# Mutating a minibinder against archaeal SUI1

Our target is the protein translation factor SUI1 homolog from Archaea.

Target sequence: MTEIDSLTGLPKELGIGESITKESQRITVRTVKRRYGKLTTLIQGFDKEVNIKDISKKLKSALACGGTVKDSIIELQGNHVEKVKEELIKYGFPKDSISTQR

Starting minibinder: SSPEEDREMKAIARSFVSNVLKMSKKEAVRSLRAMLRFIRRKYSSVEGRLKAVEMLLRAMAEFADDDDPLAQILHDILMDEKERLERELAAQ

Here is the predicted structure of the unmutated complex.
């Protein structure tokens, strides 16, 4: 059974996803304060070939939180910086491509 | 709550969310607030209520589009309740 790279939608044995994402991608995960003192987790820096809507859906499900995608930025309600990093690694992003700021 | 109750509540959450996203803003907000009252009556513990609210949020992640203004409103209501319950749980 051919294993599919969740980042690209292509077979993992091709190695395309790792090469493309490592060389061209710096994902930033950080928190900002919004109205009423509420925190929002922002995730940005995805390459254009990344299925950002699928990532957003998986993150919202894993974290049981709301959120939106706007201008290629994922916005999640709440303070989720460390859990988002964990979920992105699970999704297939290299740890070195992810920069966190609390 | 039992495994059977969890499966039932998950099914209720999925059905509710799939329907509420088709409603007008006013009807959806009224329906969501009624669902939160239902959860408060159904579960006596903060843990059970929190689990049920999280099931609603997971259903929202499944059925709502990221750019849907109605979904943003419903997310705000659900997150307010989740955060309230989390504060209550931490105070125990």
């Amino acid at each position: 059974m051919t294993e599919i790279d969740s980042l690209t939608g292509l077979p993992k044995e091709l190695g395309i996803g790792e090469s493309i994402t490592k060389e061209s991608q710096r994902i930033t995960v950080r928190t900002v304060k919004r109205r009423y003192g509420k925190l929002t987790t922002l995730i940005q820096g995805f390459d254009k070939e990344v299925n950002i809507k699928d990532i957003s859906k998986k993150l919202k499900s894993a974290l049981a939180c709301g959120g939106t995608v706007k201008d290629s930025i994922i916005e999640l309600q709440g303070n989720h910086v460390e859990k988002v990093k964990e979920e992105l690694i699970k999704y297939g992003f290299p740890k070195d491509s992810i920069s966190t700021q609390r | 709550s039992s495994p059977e109750e969890d499966r039932e509540m998950k099914a209720i959450a999925r059905s509710f969310v799939s329907n509420v996203l088709k409603m007008s803003k006013k009807e959806a907000v009224r329906s969501l607030r009624a669902m939160l009252r239902f959860i408060r009556r159904k579960y006596s513990s903060v843990e059970g209520r929190l689990k049920a609210v999280e099931m609603l949020l997971r259903a929202m992640a499944e059925f709502a589009d990221d750019d849907d203004p109605l979904a943003q409103i419903l997310h705000d209501i659900l997150m307010d309740e989740k955060e309230r319950l989390e504060r209550e749980l931490a105070a125990q």

Every structure and effect described here is a computed prediction, plausible but untested by experiment.

## H75Y

We begin with H75Y, which gives a far better predicted binder. In the binder's fourth helix, histidine lies against target G66 and hydrogen-bonds to the G67 backbone. Tyrosine covers both C65 and G66, while binder Q72 takes over the bond to G67. The larger ring probably suits a patch where small residues leave the backbone accessible. This variant becomes our template, the design on which further mutations are made.

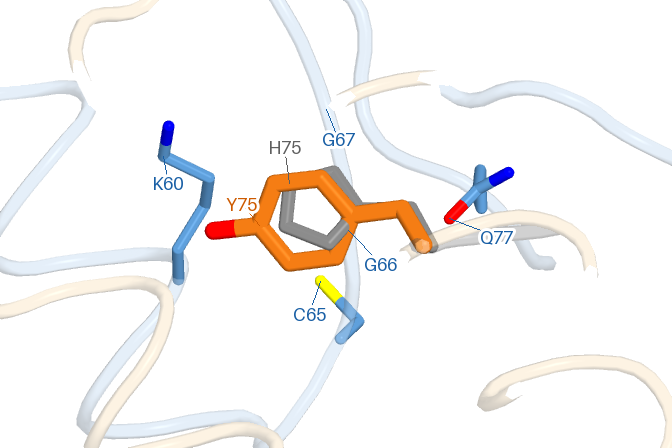
H75Y beside target K60, C65, G66, G67 and Q77, with the old side chain gray, the new one orange and target residues blue. Only one of the repeated predictions is pictured each time, with dashes for its possible hydrogen bonds; only those that persist from model to model count as bonds in the text.

## E62L

With E62L, predicted binding is about the same. The third-helix glutamate has a backbone hydrogen bond with target K57, whereas leucine only grazes that residue. The bond seems to count for little, and we keep the template.

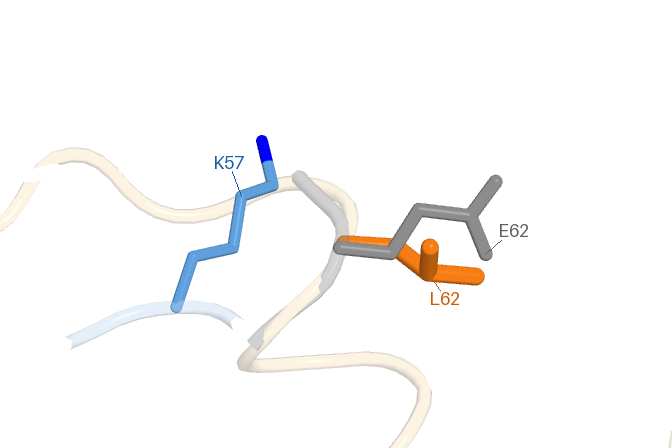
E62L beside target K57.

## E54K/P69E

E54K/P69E is neither a better nor a poorer predicted binder, so it is set aside. Binder position 54, in the third helix, rests against target A64 with either charge, and position 69, in the fourth, makes no lasting contact before or after.

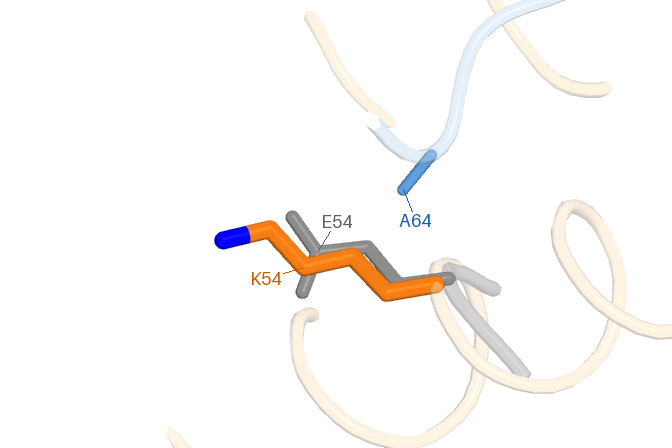
E54K beside target A64.

## A61E/D76I

A61E/D76I makes a far poorer predicted binder, with no reliable placement on the target. In the template, third-helix A61 nestles against target K60 and S61, and fourth-helix D76 hydrogen-bonds to target Q77. Crowding at the first site, a lost bond at the second, or both could be responsible.

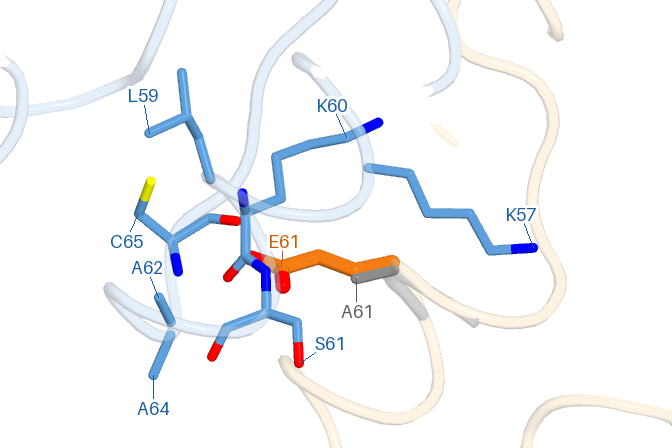
A61E overlaid on the template's pose, with target K57, K60, S61, A64 and C65.

## D66I/D80L

D66I/D80L is also a much poorer predicted binder, and its position is uncertain. The binder's loop residue D66 hydrogen-bonds to target S56, forms a salt bridge with K60 and contacts T68 and V69. Binder D80, in the fourth helix, pairs with target K38. Hydrocarbon side chains cannot replace either salt bridge, which probably explains the loss.

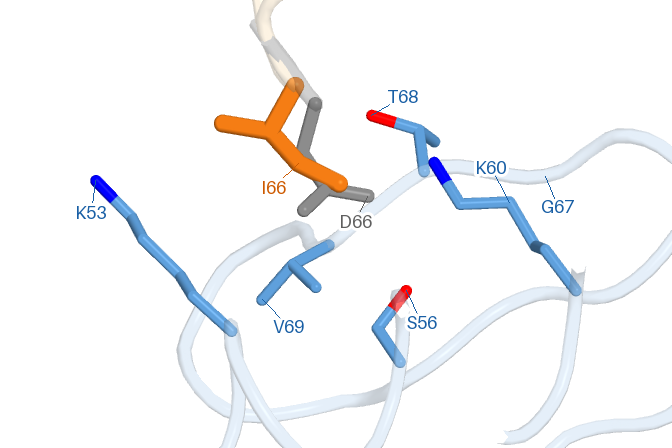
D66I among target K53, S56, K60, G67, T68 and V69.

## A61W

A61W alone yields a far poorer predicted binder. Alanine fits against target K60 and S61, but with tryptophan no dependable complex emerges. We can infer that the two helices approach too closely here to admit a bulky ring.

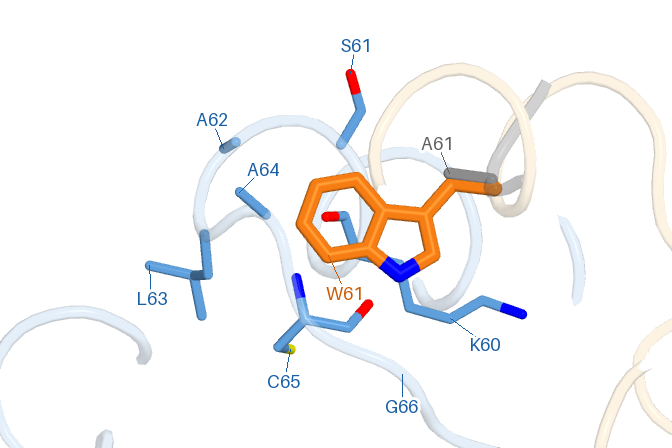
A61W overlaid on the template's pose, with target K60 through G66.

## S15I/L57Q

Next comes S15I/L57Q, a much poorer predicted binder that finds no convincing docking position. First-helix S15 has no regular target contact, while third-helix L57 sits against target A64 and C65. A polar amide may suit that nonpolar patch badly, though we cannot exclude an effect of S15I on the fold.

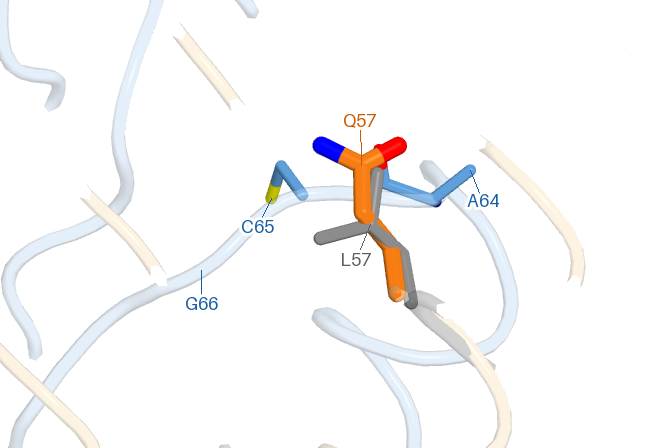
L57Q beside target A64, C65 and G66.

## D76I

On its own, D76I is a poorer predicted binder. Isoleucine cannot make aspartate's hydrogen bond to target Q77 and merely brushes it, the likely source of the cost. The drop is smaller than with A61E/D76I, suggesting that A61E adds harm in that pair.

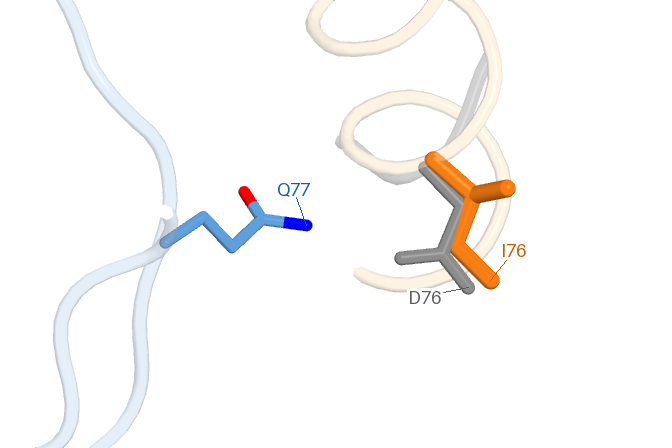
D76I beside target Q77.

## Y75L/M79T

Y75L/M79T leaves us with a far poorer predicted binder and no trustworthy arrangement of the chains. In the template, these fourth-helix neighbors share target C65, with Y75 also covering G66 and M79 reaching Q77. Shrinking both probably strips away packing, but we cannot divide the blame.

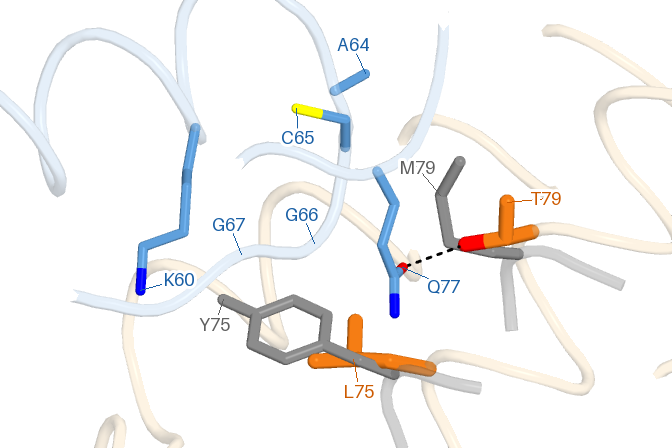
Y75L/M79T with target K60, A64, C65, G66, G67 and Q77.

## L57P

L57P is a comparable predicted binder, and the template stays. Proline keeps leucine's contacts with target A64 and C65, and binder D66 gains a hydrogen bond to the target's V69 backbone. Proline usually strains a helix, but here its nonpolar ring appears to be an adequate substitute.

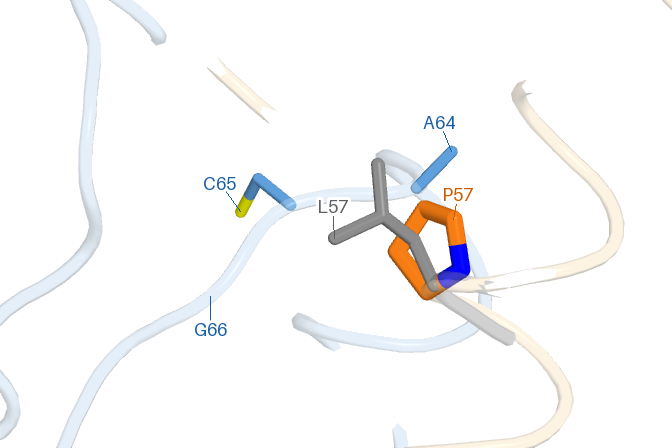
L57P beside target A64, C65 and G66.

## D66S/Q72S

From D66S/Q72S we get a much poorer predicted binder. Serine at binder position 66 only skims target K53, K60 and T68, giving up aspartate's salt bridge and hydrogen bonds. At 72, the bond to the target's G67 backbone disappears. Polarity alone seems insufficient without the original charge or reach.

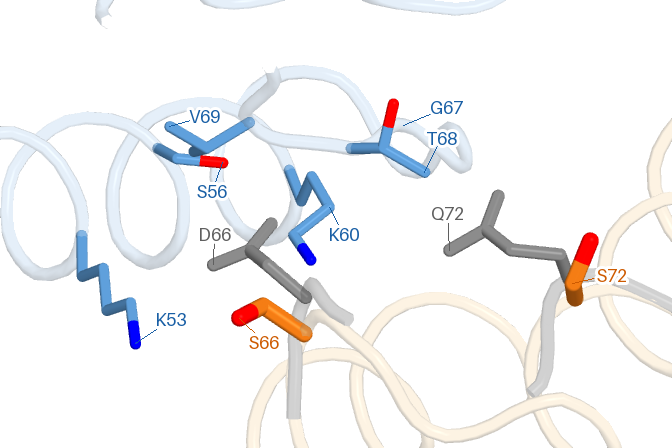
D66S/Q72S with target K53, S56, K60, G67, T68 and V69.

## R49H/P69E

R49H/P69E is a better predicted binder and becomes the template, with Y75 retained. Neither binder position, 49 in the third helix or 69 in the fourth, consistently touches the target before or after, so contacts do not explain the gain. P69E brings no change when paired with E54K, but R49H is never tested alone.

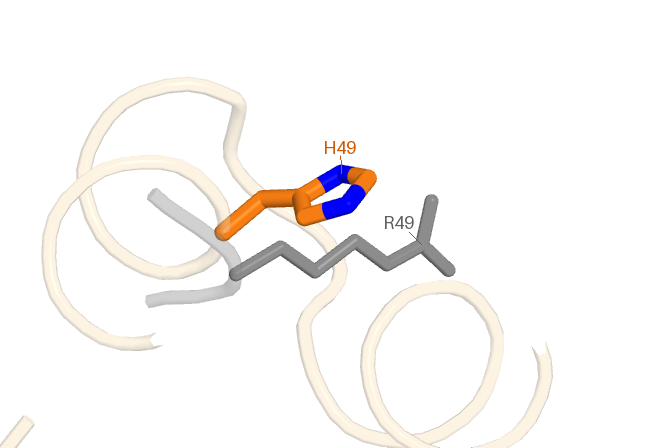
R49H, with no target residue near enough to draw.

## R58N/Y75T

Against this template, R58N/Y75T is a far poorer predicted binder. Third-helix R58 lies along target S61 and A64, which asparagine hardly reaches, and threonine at 75 only grazes target G66 and Q77. Binder L57 also loses target C65, and binder D66 loses its hydrogen bonds with S56 and T68. The shorter pair seems to loosen the wider interface.

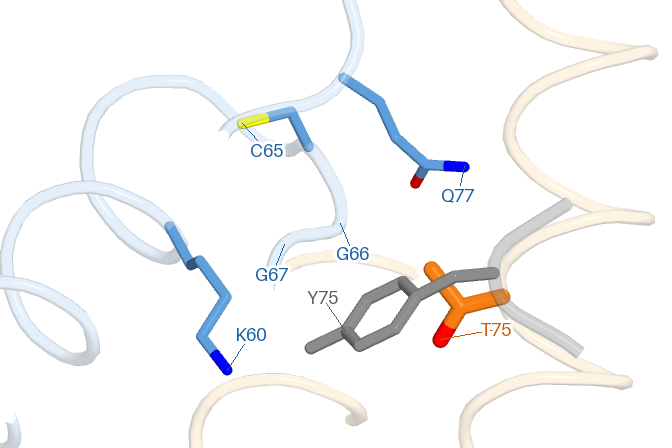
Y75T beside target K60, C65, G66, G67 and Q77.

## L57F/R58T

Here too, with L57F/R58T, we have a much poorer predicted binder. Phenylalanine still meets target A64 and C65, but threonine loses arginine's contact with A64 and scarcely reaches S61. Losing the long side chain at 58 is a plausible cause, as is the added bulk at 57.

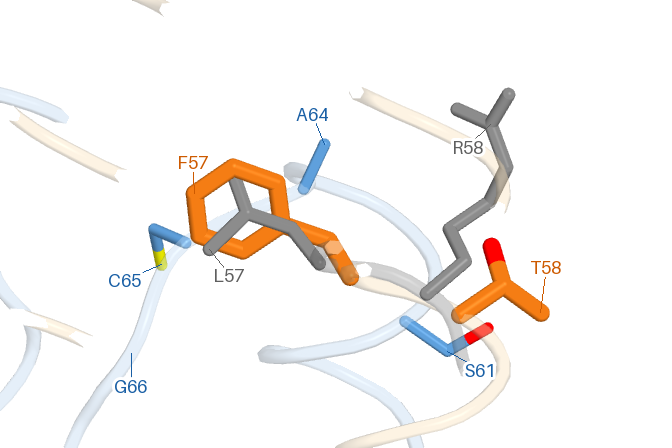
L57F/R58T with target S61, A64, C65 and G66.

## A61E/D80E

A61E/D80E comes out a far poorer predicted binder, without a credible bound position. D80E preserves the charge that pairs with target K38, whereas A61E adds size and charge against target K60 and S61. Suspicion falls on 61, given the tryptophan result, though this variant does not separate the mutations.

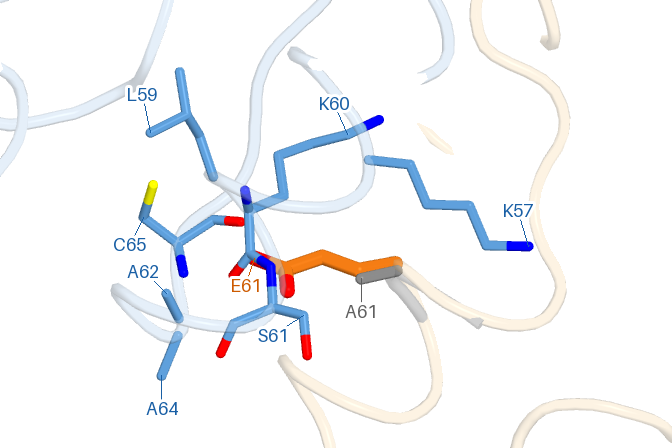
A61E overlaid on the template's pose, near target K57, K60, S61, A64 and C65.

## Y75E/E83H

Y75E/E83H is a poorer predicted binder. Glutamate at 75 gains a salt bridge with target K60 and a bond to the G67 backbone, but leaves C65. Fourth-helix position 83 loses its salt bridge with target K38. Binder A61 and Q72 also lose target S61 and G67, respectively. The new polar contacts apparently fail to repay these losses.

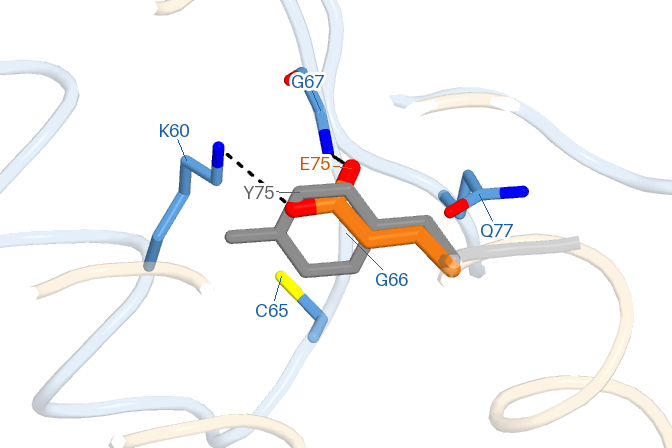
Y75E beside target K60, C65, G66, G67 and Q77.

## E54K/Y75M

E54K/Y75M produces a far poorer predicted binder. Lysine keeps the contact with target A64, while methionine holds target G66 but loses C65. Since E54K is tolerated alongside P69E in an earlier variant, the missing ring is the likelier cause.

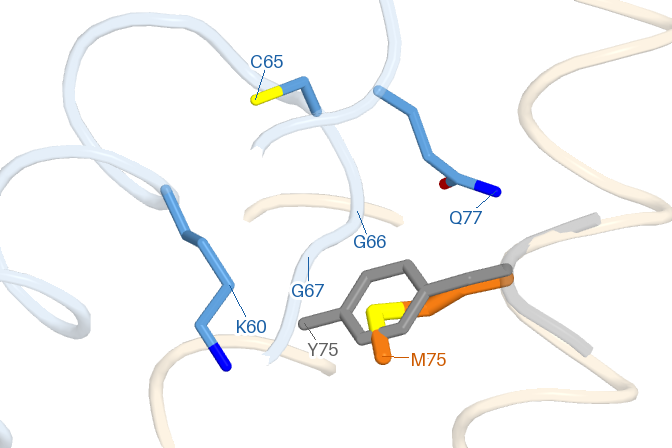
Y75M beside target K60, C65, G66, G67 and Q77.

## D66L/K82L

With D66L/K82L, we see a much poorer predicted binder that cannot be placed reliably. Leucine can reproduce neither D66's polar links to target S56 and K60 nor the hydrogen bonds from fourth-helix K82 to the backbone of target L63 and A64. Lysine probably suits that spot because a target helix ends there, leaving carbonyls exposed.

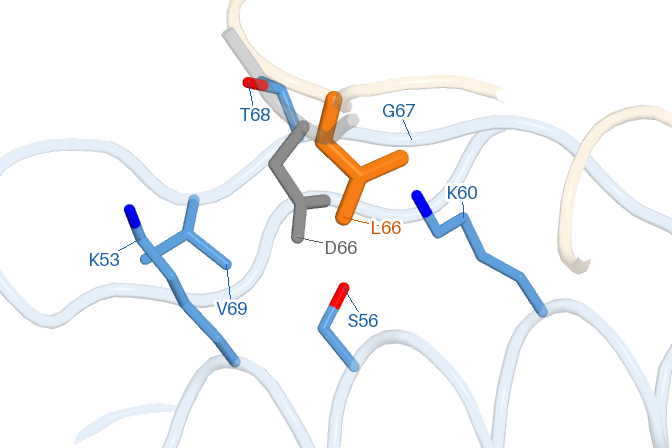
D66L overlaid on the template's pose, with target K53, S56, K60, G67, T68 and V69.

## Q72W

Q72W is a far poorer predicted binder. Tryptophan spreads across target R34, G67, T68 and Q77, but glutamine's bond to the G67 backbone goes, as does the salt bridge between binder E83 and target K38. Touching more residues apparently does not compensate.

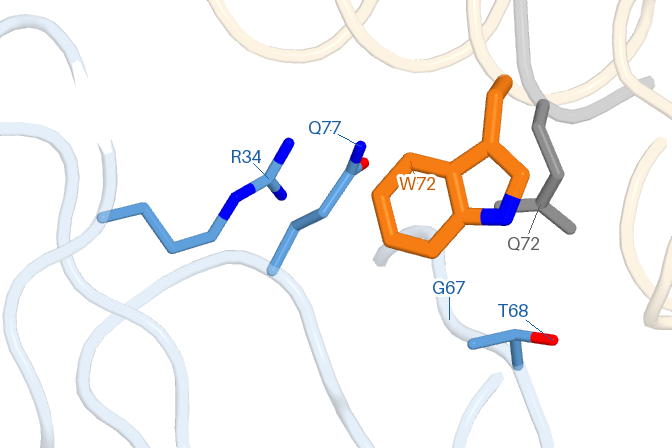
Q72W among target R34, G67, T68 and Q77.

## R49H/P69E/H75Y

The best design overall carries R49H/P69E/H75Y. It is a far better predicted binder than the starting design, and its interface is modelled with confidence.

Final sequence: SSPEEDREMKAIARSFVSNVLKMSKKEAVRSLRAMLRFIRRKYSSVEGHLKAVEMLLRAMAEFADDDDELAQILYDILMDEKERLERELAAQ

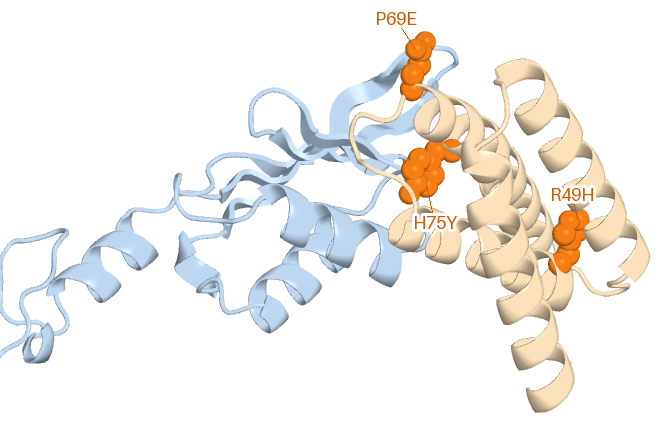
The final complex, with the target pale blue, the binder pale orange and the mutated side chains as orange spheres.

So what does this target want? Over target A64, C65 and G66, the predictions favor close packing, with tyrosine at binder position 75 flanked by nonpolar L57 and M79. Against the target helix, they favor a small alanine at 61 and, less certainly, a long arginine at 58.

Around that center, they favor specific polar partners: binder D66 for target S56 and K60, Q72 for the G67 backbone, D76 for Q77, K82 for the L63 and A64 backbone, and D80 and E83 for K38. Much of this evidence comes from paired mutations. Away from the interface, binder H49 and E69 are favored together, for reasons that remain unclear.

The predictions argue against enlarging binder residue 61, putting a bulky ring at 72, giving up tyrosine at 75, or trading those polar partners for hydrophobic side chains.